Q: How does a binder grip a surface rich in aromatic and aliphatic side chains, with few charges to pair with?

A: That is the problem at this largely helical site on a non-specific serine/threonine protein kinase from Pentapetalae. Nonpolar groups need covering, while buried polar groups need partners. All structures and outcomes here are computed, and none comes from an experiment.

Q: The target is MNKTKSTRVLPYPTQNLTEHYTIGNTLGQGQFGTTYLCTHKSTGQRYACKSIPKRKLICQEDYDDVWREIQIMHHLSEHPNVVRIRDTYEDQSCVHLVMELCEGGELFDRIVRKGHYSEREAAKLIKTIVGVVEACHSLGVMHRDLKPENFLFDTVEEDAALKATDFGLSVFYKPGLIHFLGLVLFASYWVYYFI

The starting minibinder is GLSEEELEAKFKEVGEILNEIIEGQEYDEDAVINAAVERLSLEDLEILVEGIKLKIEREIKSEDMSQKKVFDLMMMLEGVEALYEEKKQ

Modelled complex:
Amino acid sequence: MNKTKSTRVLPYPTQNLTEHYTIGNTLGQGQFGTTYLCTHKSTGQRYACKSIPKRKLICQEDYDDVWREIQIMHHLSEHPNVVRIRDTYEDQSCVHLVMELCEGGELFDRIVRKGHYSEREAAKLIKTIVGVVEACHSLGVMHRDLKPENFLFDTVEEDAALKATDFGLSVFYKPGLIHFLGLVLFASYWVYYFI
Amino acid sequence: GLSEEELEAKFKEVGEILNEIIEGQEYDEDAVINAAVERLSLEDLEILVEGIKLKIEREIKSEDMSQKKVFDLMMMLEGVEALYEEKKQ
Repeated sequence: MNKTKSTRVLPYPTQNLTEHYTIGNTLGQGQFGTTYLCTHKSTGQRYACKSIPKRKLICQEDYDDVWREIQIMHHLSEHPNVVRIRDTYEDQSCVHLVMELCEGGELFDRIVRKGHYSEREAAKLIKTIVGVVEACHSLGVMHRDLKPENFLFDTVEEDAALKATDFGLSVFYKPGLIHFLGLVLFASYWVYYFI
Repeated sequence: GLSEEELEAKFKEVGEILNEIIEGQEYDEDAVINAAVERLSLEDLEILVEGIKLKIEREIKSEDMSQKKVFDLMMMLEGVEALYEEKKQ
């Protein structure tokens, strides 16, 4: 009778991306979308914008997967080694995720370019990666695609922070945990949002 | 329906109960859900669901809509809706 395929990923409307951001050059191609440089019009700050074409979302599960990625990124966004999501936008053709710009490139490329890392430097990188895995596990999230290209340096500097990105293959292996986090948020912040 | 004052009082009442349960169960998900299902009525949960929906609707329609606030309210709604469905069964 009703064959329902959602026409929206986000459960709420948004303004258009281009009302707030100027879209620049392509930074790369991901599994489900293209990442562009974008600049916030009022502040001049530069960000990355991952644009996911909705024509590639064939079934309801595809829509739910994109929403899940957004949820995971928001829950992890205060972690120092995860790319911070800033804004999301949805129009008729795309979902746009505006996030922290990482200019320092992929982890693997820096390792190759530098030639080698000391045992201490390698241990620090491994500790950072393990920390991201632990943060995911604390949210009931399994990141099924933790490979070197999903870690970027935020700057070109030698002391740049390593940031995990691309949570599109992550899943909730305890799906009730996201609902529990919603209850914790309600209990902690009801005054702020309701009074 | 409830007046705005009555809705705010209900949010406060339930928020305090949930906070007490969460801390008392030391953030144990299953224990918190079981305790919340036992202590909160379907009527209270329905009031929370509808109240959160109203807050979302108002924020979305505001001239200075906060995406973070809408996202947080949506997360809260999912949590309370899940609790309502658990209680209903």

Substitutions are always in the binder. What does p.Tyr27Arg do?

A: Predicted affinity increases. In a binder loop, Tyr27 lies against target Phe180 and Val184, whereas arginine only grazes Phe180, and binder Glu29 loses its salt bridge to target Lys174. Binder Gln67 gains a hydrogen bond to target Thr88, but the contacts do not clearly explain the improvement. This mutant becomes the reference.

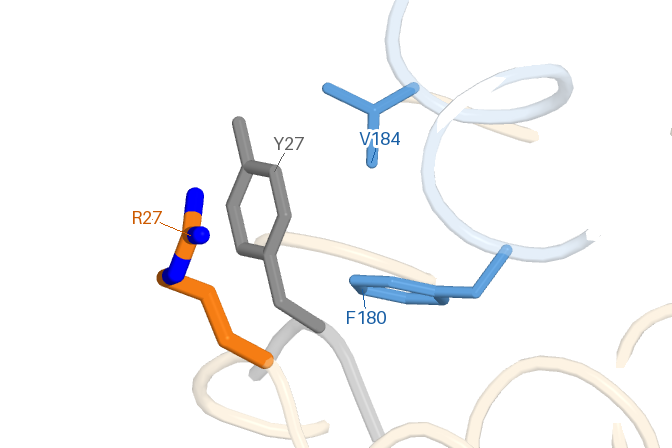
p.Tyr27Arg beside target Phe180 and Val184, with the old side chain gray, the new one orange and target residues blue. These views use one predicted model apiece and draw its polar contacts as dashes; the text counts only contacts that most of the models share.

Q: And p.Glu29Met, in helix 2?

A: It ranks about level with the reference, which stays. Methionine keeps glutamate's contacts with target Leu177 and Phe180 and adds Lys174 and Gly176. Contacts lost elsewhere may offset that.

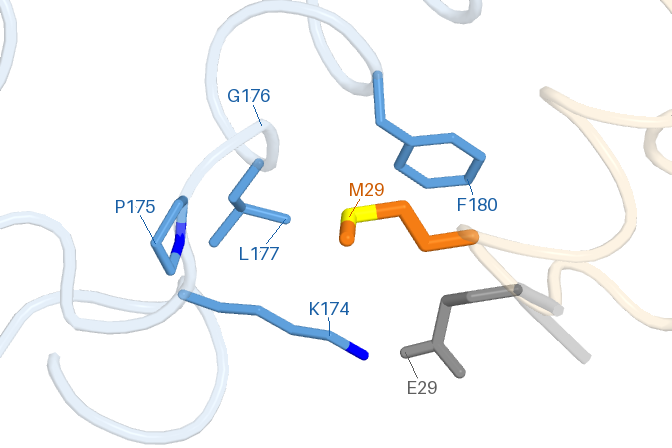
p.Glu29Met with target Lys174, Gly176, Leu177 and Phe180.

Q: What about p.Leu73Trp, in helix 4?

A: Predicted affinity is essentially unchanged, so it is not kept. Leucine has no steady partner in the reference, and the larger indole merely brushes target Tyr189. Binder Asp72 also loses its hydrogen bond to target Tyr193.

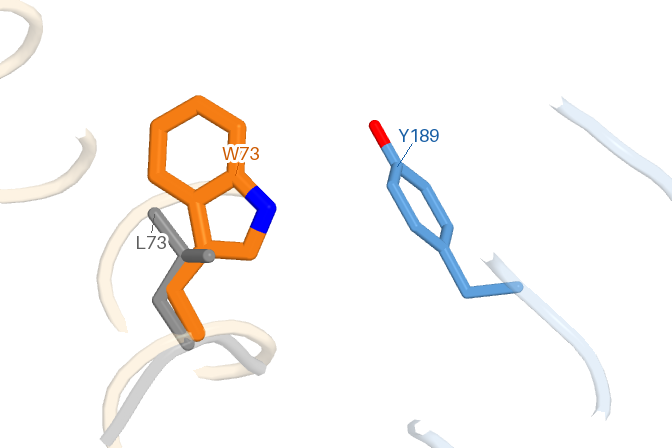
p.Leu73Trp near target Tyr189.

Q: How does p.Phe11Tyr/p.Lys55Met/p.Met76Gln fare?

A: It is a far poorer predicted binder, with no reliable placement on the target. In the reference, binder Phe11 meets target Phe186 and Phe194, binder Lys55 meets Phe194, and binder Met76 covers Leu185, Phe186 and Tyr193. Adding a hydroxyl and an amide to this oily patch may be costly, though no single substitution can be blamed.

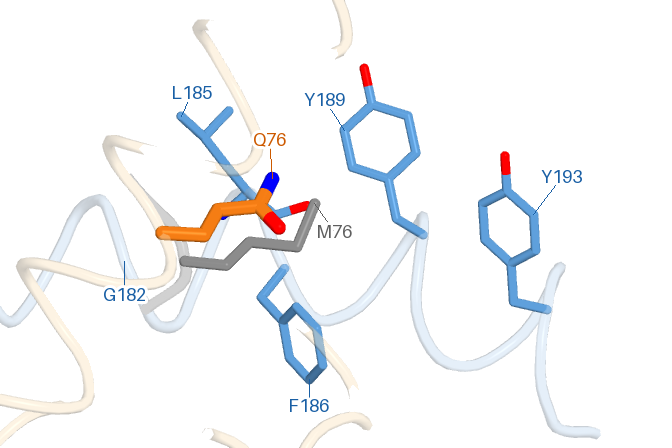
p.Met76Gln with target Leu185, Phe186, Tyr189 and Tyr193.

Q: And p.Glu16Gln, in helix 1?

A: The ranking hardly moves, and the reference stands. Neither side chain steadily touches the target, which may be why removing the charge matters little.

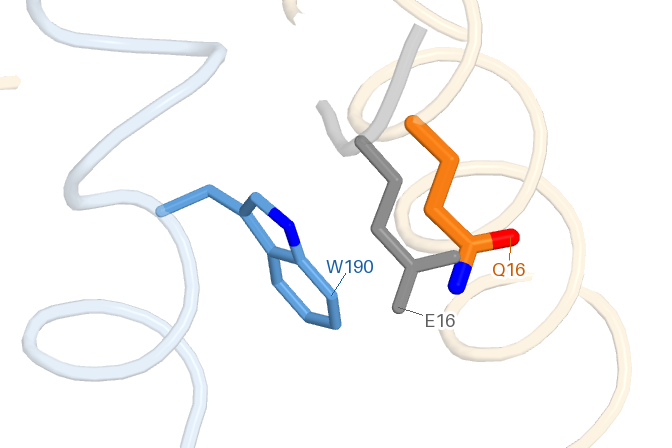
p.Glu16Gln with target Trp190.

Q: What happens with p.Glu29Leu?

A: It performs about the same in silico and is set aside. Leucine retains glutamate's contact with target Phe180 but loses Leu177. Taken with methionine, this suggests that position 29 tolerates nonpolar side chains without profiting from them.

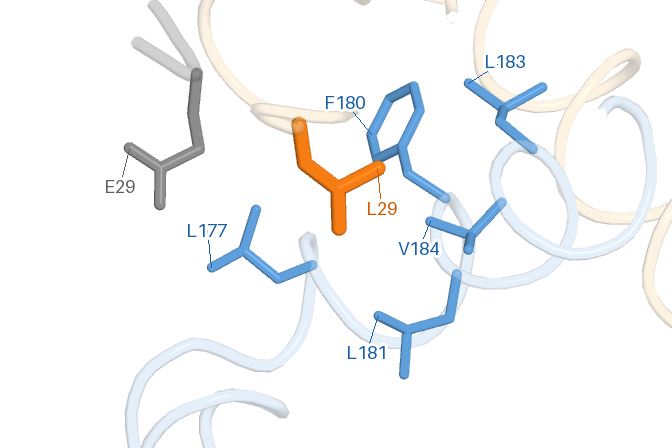
p.Glu29Leu with target Leu177 and Phe180.

Q: And p.Gln67His, in helix 4?

A: Expected binding is comparable, so glutamine stays. Both residues touch target Asp87 and hydrogen-bond to the backbone of Thr88. Histidine gives up another bond to Thr88 but reaches Tyr89, apparently an even trade along this target strand.

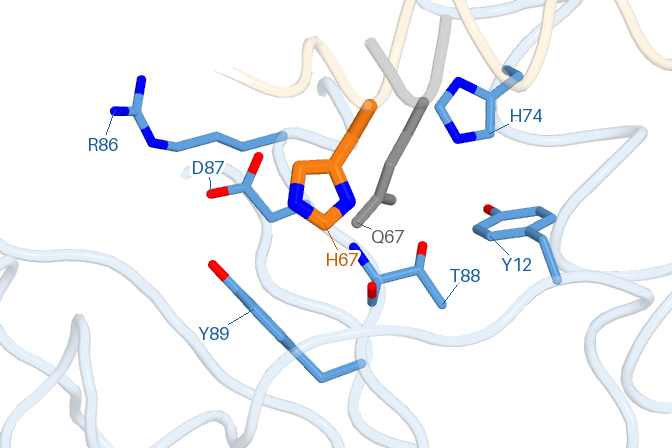
p.Gln67His with target Asp87, Thr88 and Tyr89.

Q: What of p.Val32Lys/p.Met75Arg/p.Met76Val?

A: It ranks far lower, and its bound position is uncertain. Binder Val32 normally rests on target Phe180, while the two methionines cover a stretch including target Leu181, Gly182, Leu185 and Phe186. The new charges may be hard to bury, and valine is short and poorly suited to helices. Their separate effects are unknown.

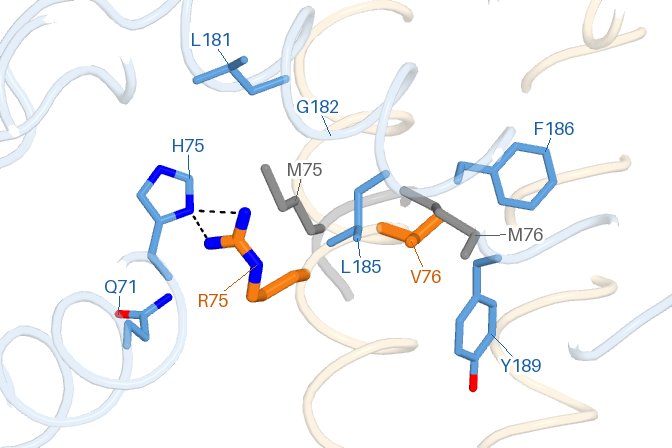
p.Met75Arg and p.Met76Val with target Leu181, Gly182, Leu185 and Phe186.

Q: How about p.Glu16Ala/p.Lys69Glu/p.Asp72Glu?

A: This mutant is expected to be a much stronger binder and becomes the reference. Where binder Lys69 lay against target Tyr193, glutamate touches both Tyr192 and Tyr193 and hydrogen-bonds to Tyr192. Binder Glu72 keeps aspartate's bond to Tyr193, exchanging contact with Leu185 for contact with that tyrosine.

In helix 1, Ala16 skims target Trp190, which Glu16 did not steadily reach. Binder Asn19 now meets Trp190 too, and binder Ile22 shifts from target Val184 to Leu183 and Ala187. Pairing carboxylates with tyrosine hydroxyls and reseating helix 1 could both help, but the credit cannot be divided.

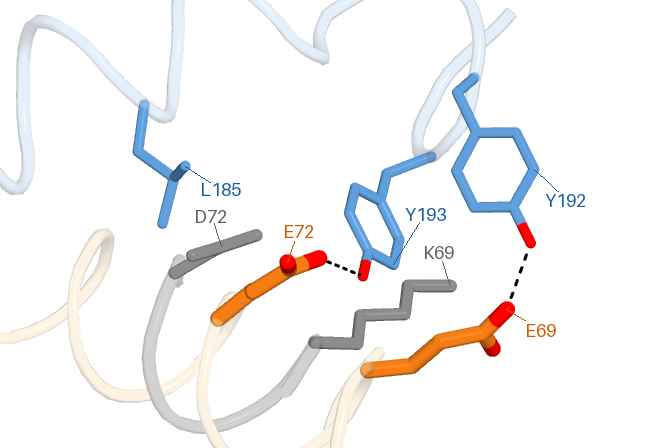
p.Asp72Glu and p.Lys69Glu with target Leu185, Tyr192 and Tyr193.

Q: And p.Ala16Phe/p.Glu23Ser/p.Met76Gln?

A: Predicted affinity decreases sharply. Binder Phe16 meets target Val191 instead of Trp190, and Ser23 loses glutamate's faint contact with target Ala187. Binder Gln76 still touches target Leu185 and Phe186 and hydrogen-bonds to Trp190, but drops methionine's contacts with Tyr193 and Phe194. The new bond may not repay the lost nonpolar cover, although the other substitutions could contribute.

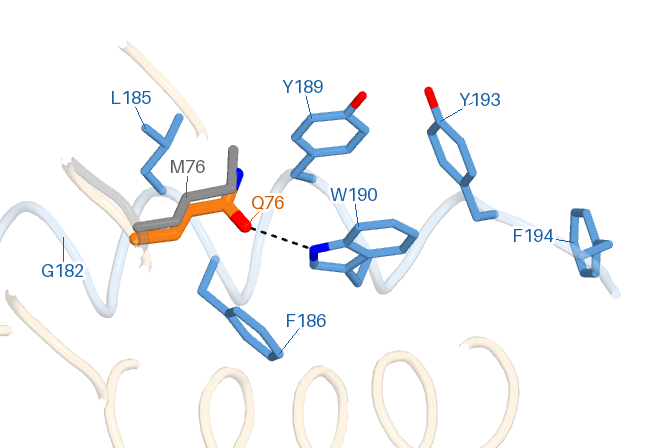
p.Met76Gln with target Leu185, Phe186, Trp190, Tyr193 and Phe194.

Q: What does p.Lys55Met/p.Leu73Lys/p.Met74Gln do?

A: It outperforms the reference in silico and replaces it. Binder Lys55, in helix 3, and Leu73 both lay against target Tyr193 and Phe194, with the lysine also bonding to the Tyr193 backbone. Now Met55 has no steady partner, and Lys73 hydrogen-bonds to target Tyr189. Binder Gln74 keeps methionine's contacts with target Pro11 and Tyr12 and adds Trp67.

Binder Met76 also reaches Tyr189, while binder Glu69 leaves Tyr192 and Tyr193. The gain may reflect this reorganization around Tyr189 rather than any one residue.

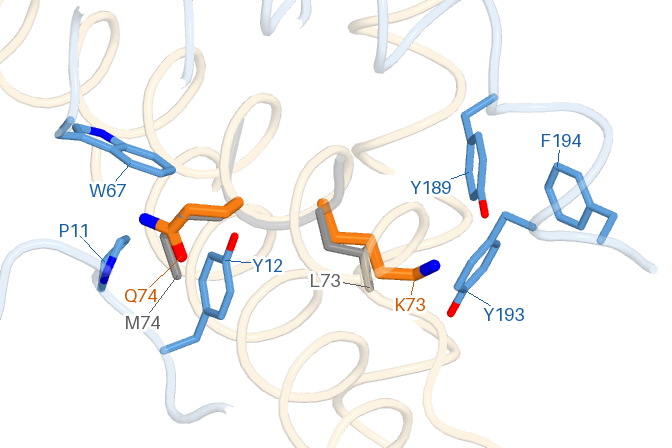
p.Met74Gln and p.Leu73Lys with target Pro11, Tyr12, Trp67 and Tyr189.

Q: And p.Leu18Val/p.Ala31Ser/p.Glu72Met?

A: It is expected to be a much weaker binder. Binder position 18 still meets target Phe186, position 72 still meets Leu185, and position 31 stays off the interface. These contacts leave the drop unexplained, though valine and serine both favor helices less than the residues they replace.

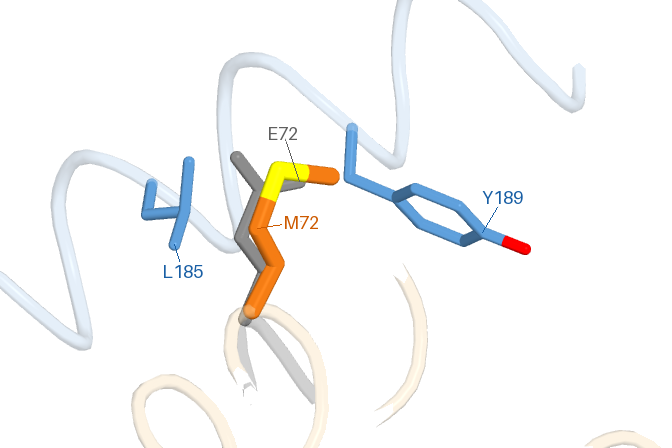
p.Glu72Met with target Leu185 and Tyr189.

Q: What about p.Ala16Arg/p.Asp28Met/p.Gly79Arg?

A: It underperforms heavily in silico, with no trustworthy bound arrangement. In the reference, binder Ala16 sits against target Trp190, loop residue Asp28 grazes target Phe180, and binder Gly79 lightly touches target His179 and Leu183. Arginine may crowd places held by such small residues, but neither position is tested with arginine alone.

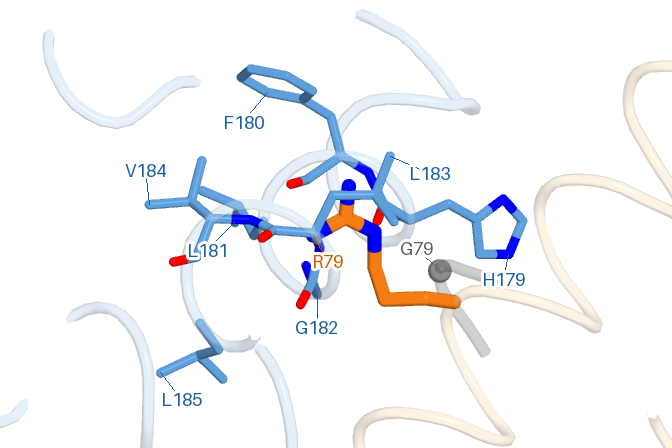
p.Gly79Arg laid onto the earlier design's pose, with target His179, Gly182 and Leu183.

Q: And p.Met75His?

A: It ranks far below the reference. Binder Met75 rests against target Gln71 and Ile178. Histidine instead touches target Leu181, Gly182 and Leu185, and hydrogen-bonds to the target's own His75 and the backbone of Ile178. Despite those bonds, a rigid polar ring seems to suit this mostly nonpolar spot less than a flexible thioether. Here the loss belongs to one substitution.

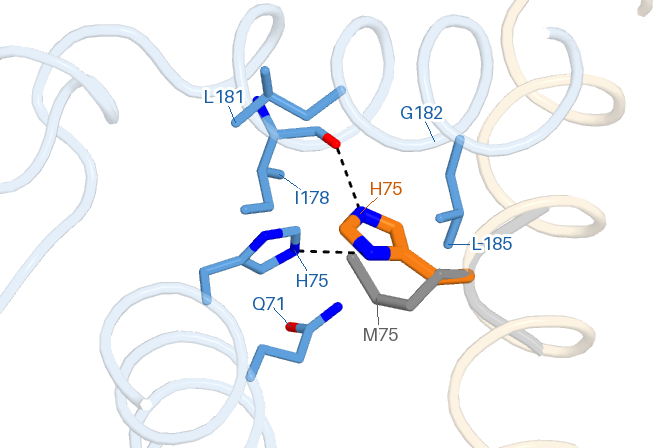
p.Met75His with target Gln71, His75, Ile178, Leu181, Gly182 and Leu185.

Q: How does p.Arg27Gly/p.Phe71Ala/p.Glu72Arg fare?

A: Predicted affinity decreases steeply. In this reference, binder Arg27 lies on target Val184 and hydrogen-bonds to Ser188, whereas glycine only brushes Phe180. Binder Ala71 keeps phenylalanine's neighbors, target Trp67, Gln71 and His74, but offers them far less surface. At binder position 72, the charge reverses and contact with target Leu185 fades. Any of these could contribute.

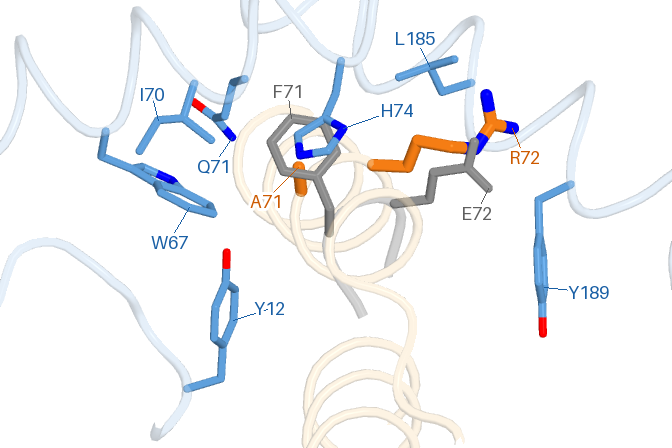
p.Phe71Ala and p.Glu72Arg with target Trp67, Gln71, His74 and Leu185.

Q: Which design is best overall?

A: The one carrying p.Glu16Ala/p.Tyr27Arg/p.Lys55Met/p.Lys69Glu/p.Leu73Lys/p.Asp72Glu/p.Met74Gln. It is a far better predicted binder than the start, with a confidently modelled interface.

Its sequence is GLSEEELEAKFKEVGAILNEIIEGQERDEDAVINAAVERLSLEDLEILVEGIKLMIEREIKSEDMSQKEVFEKQMMLEGVEALYEEKKQ

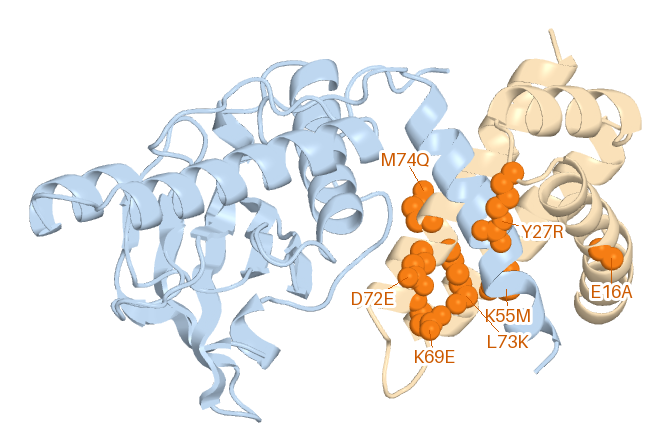
The whole final complex, with the target pale blue, the binder pale orange and side chains that differ from the start as orange spheres.

Q: What does this target want from a binder?

A: The predictions favor a nonpolar center with polar groups around it. Helix 4 carries much of the interface: Met75 against target Gln71 and Ile178, Met76 over target Leu185, Phe186 and Tyr189, and aromatic Phe71 against target Trp67 and His74. Binder Phe11, Leu18 and Ile52 surround target Phe186, small Ala16 meets target Trp190, and Val32 covers target Phe180.

Around that center, the models favor binder Arg27 near target Ser188, Glu69 and Lys73 bonding to target Tyr189, Glu72 beside target Leu185, and Gln74 beside target Trp67. Binder positions 29 and 67 tolerate some variation.

The clearest thing to avoid is histidine at binder position 75. Evidence from combined substitutions also argues against replacing binder Met76 or Glu72, shrinking Phe71, or putting bulky residues at 16 and 79. An added hydrogen bond does not by itself ensure better predicted binding.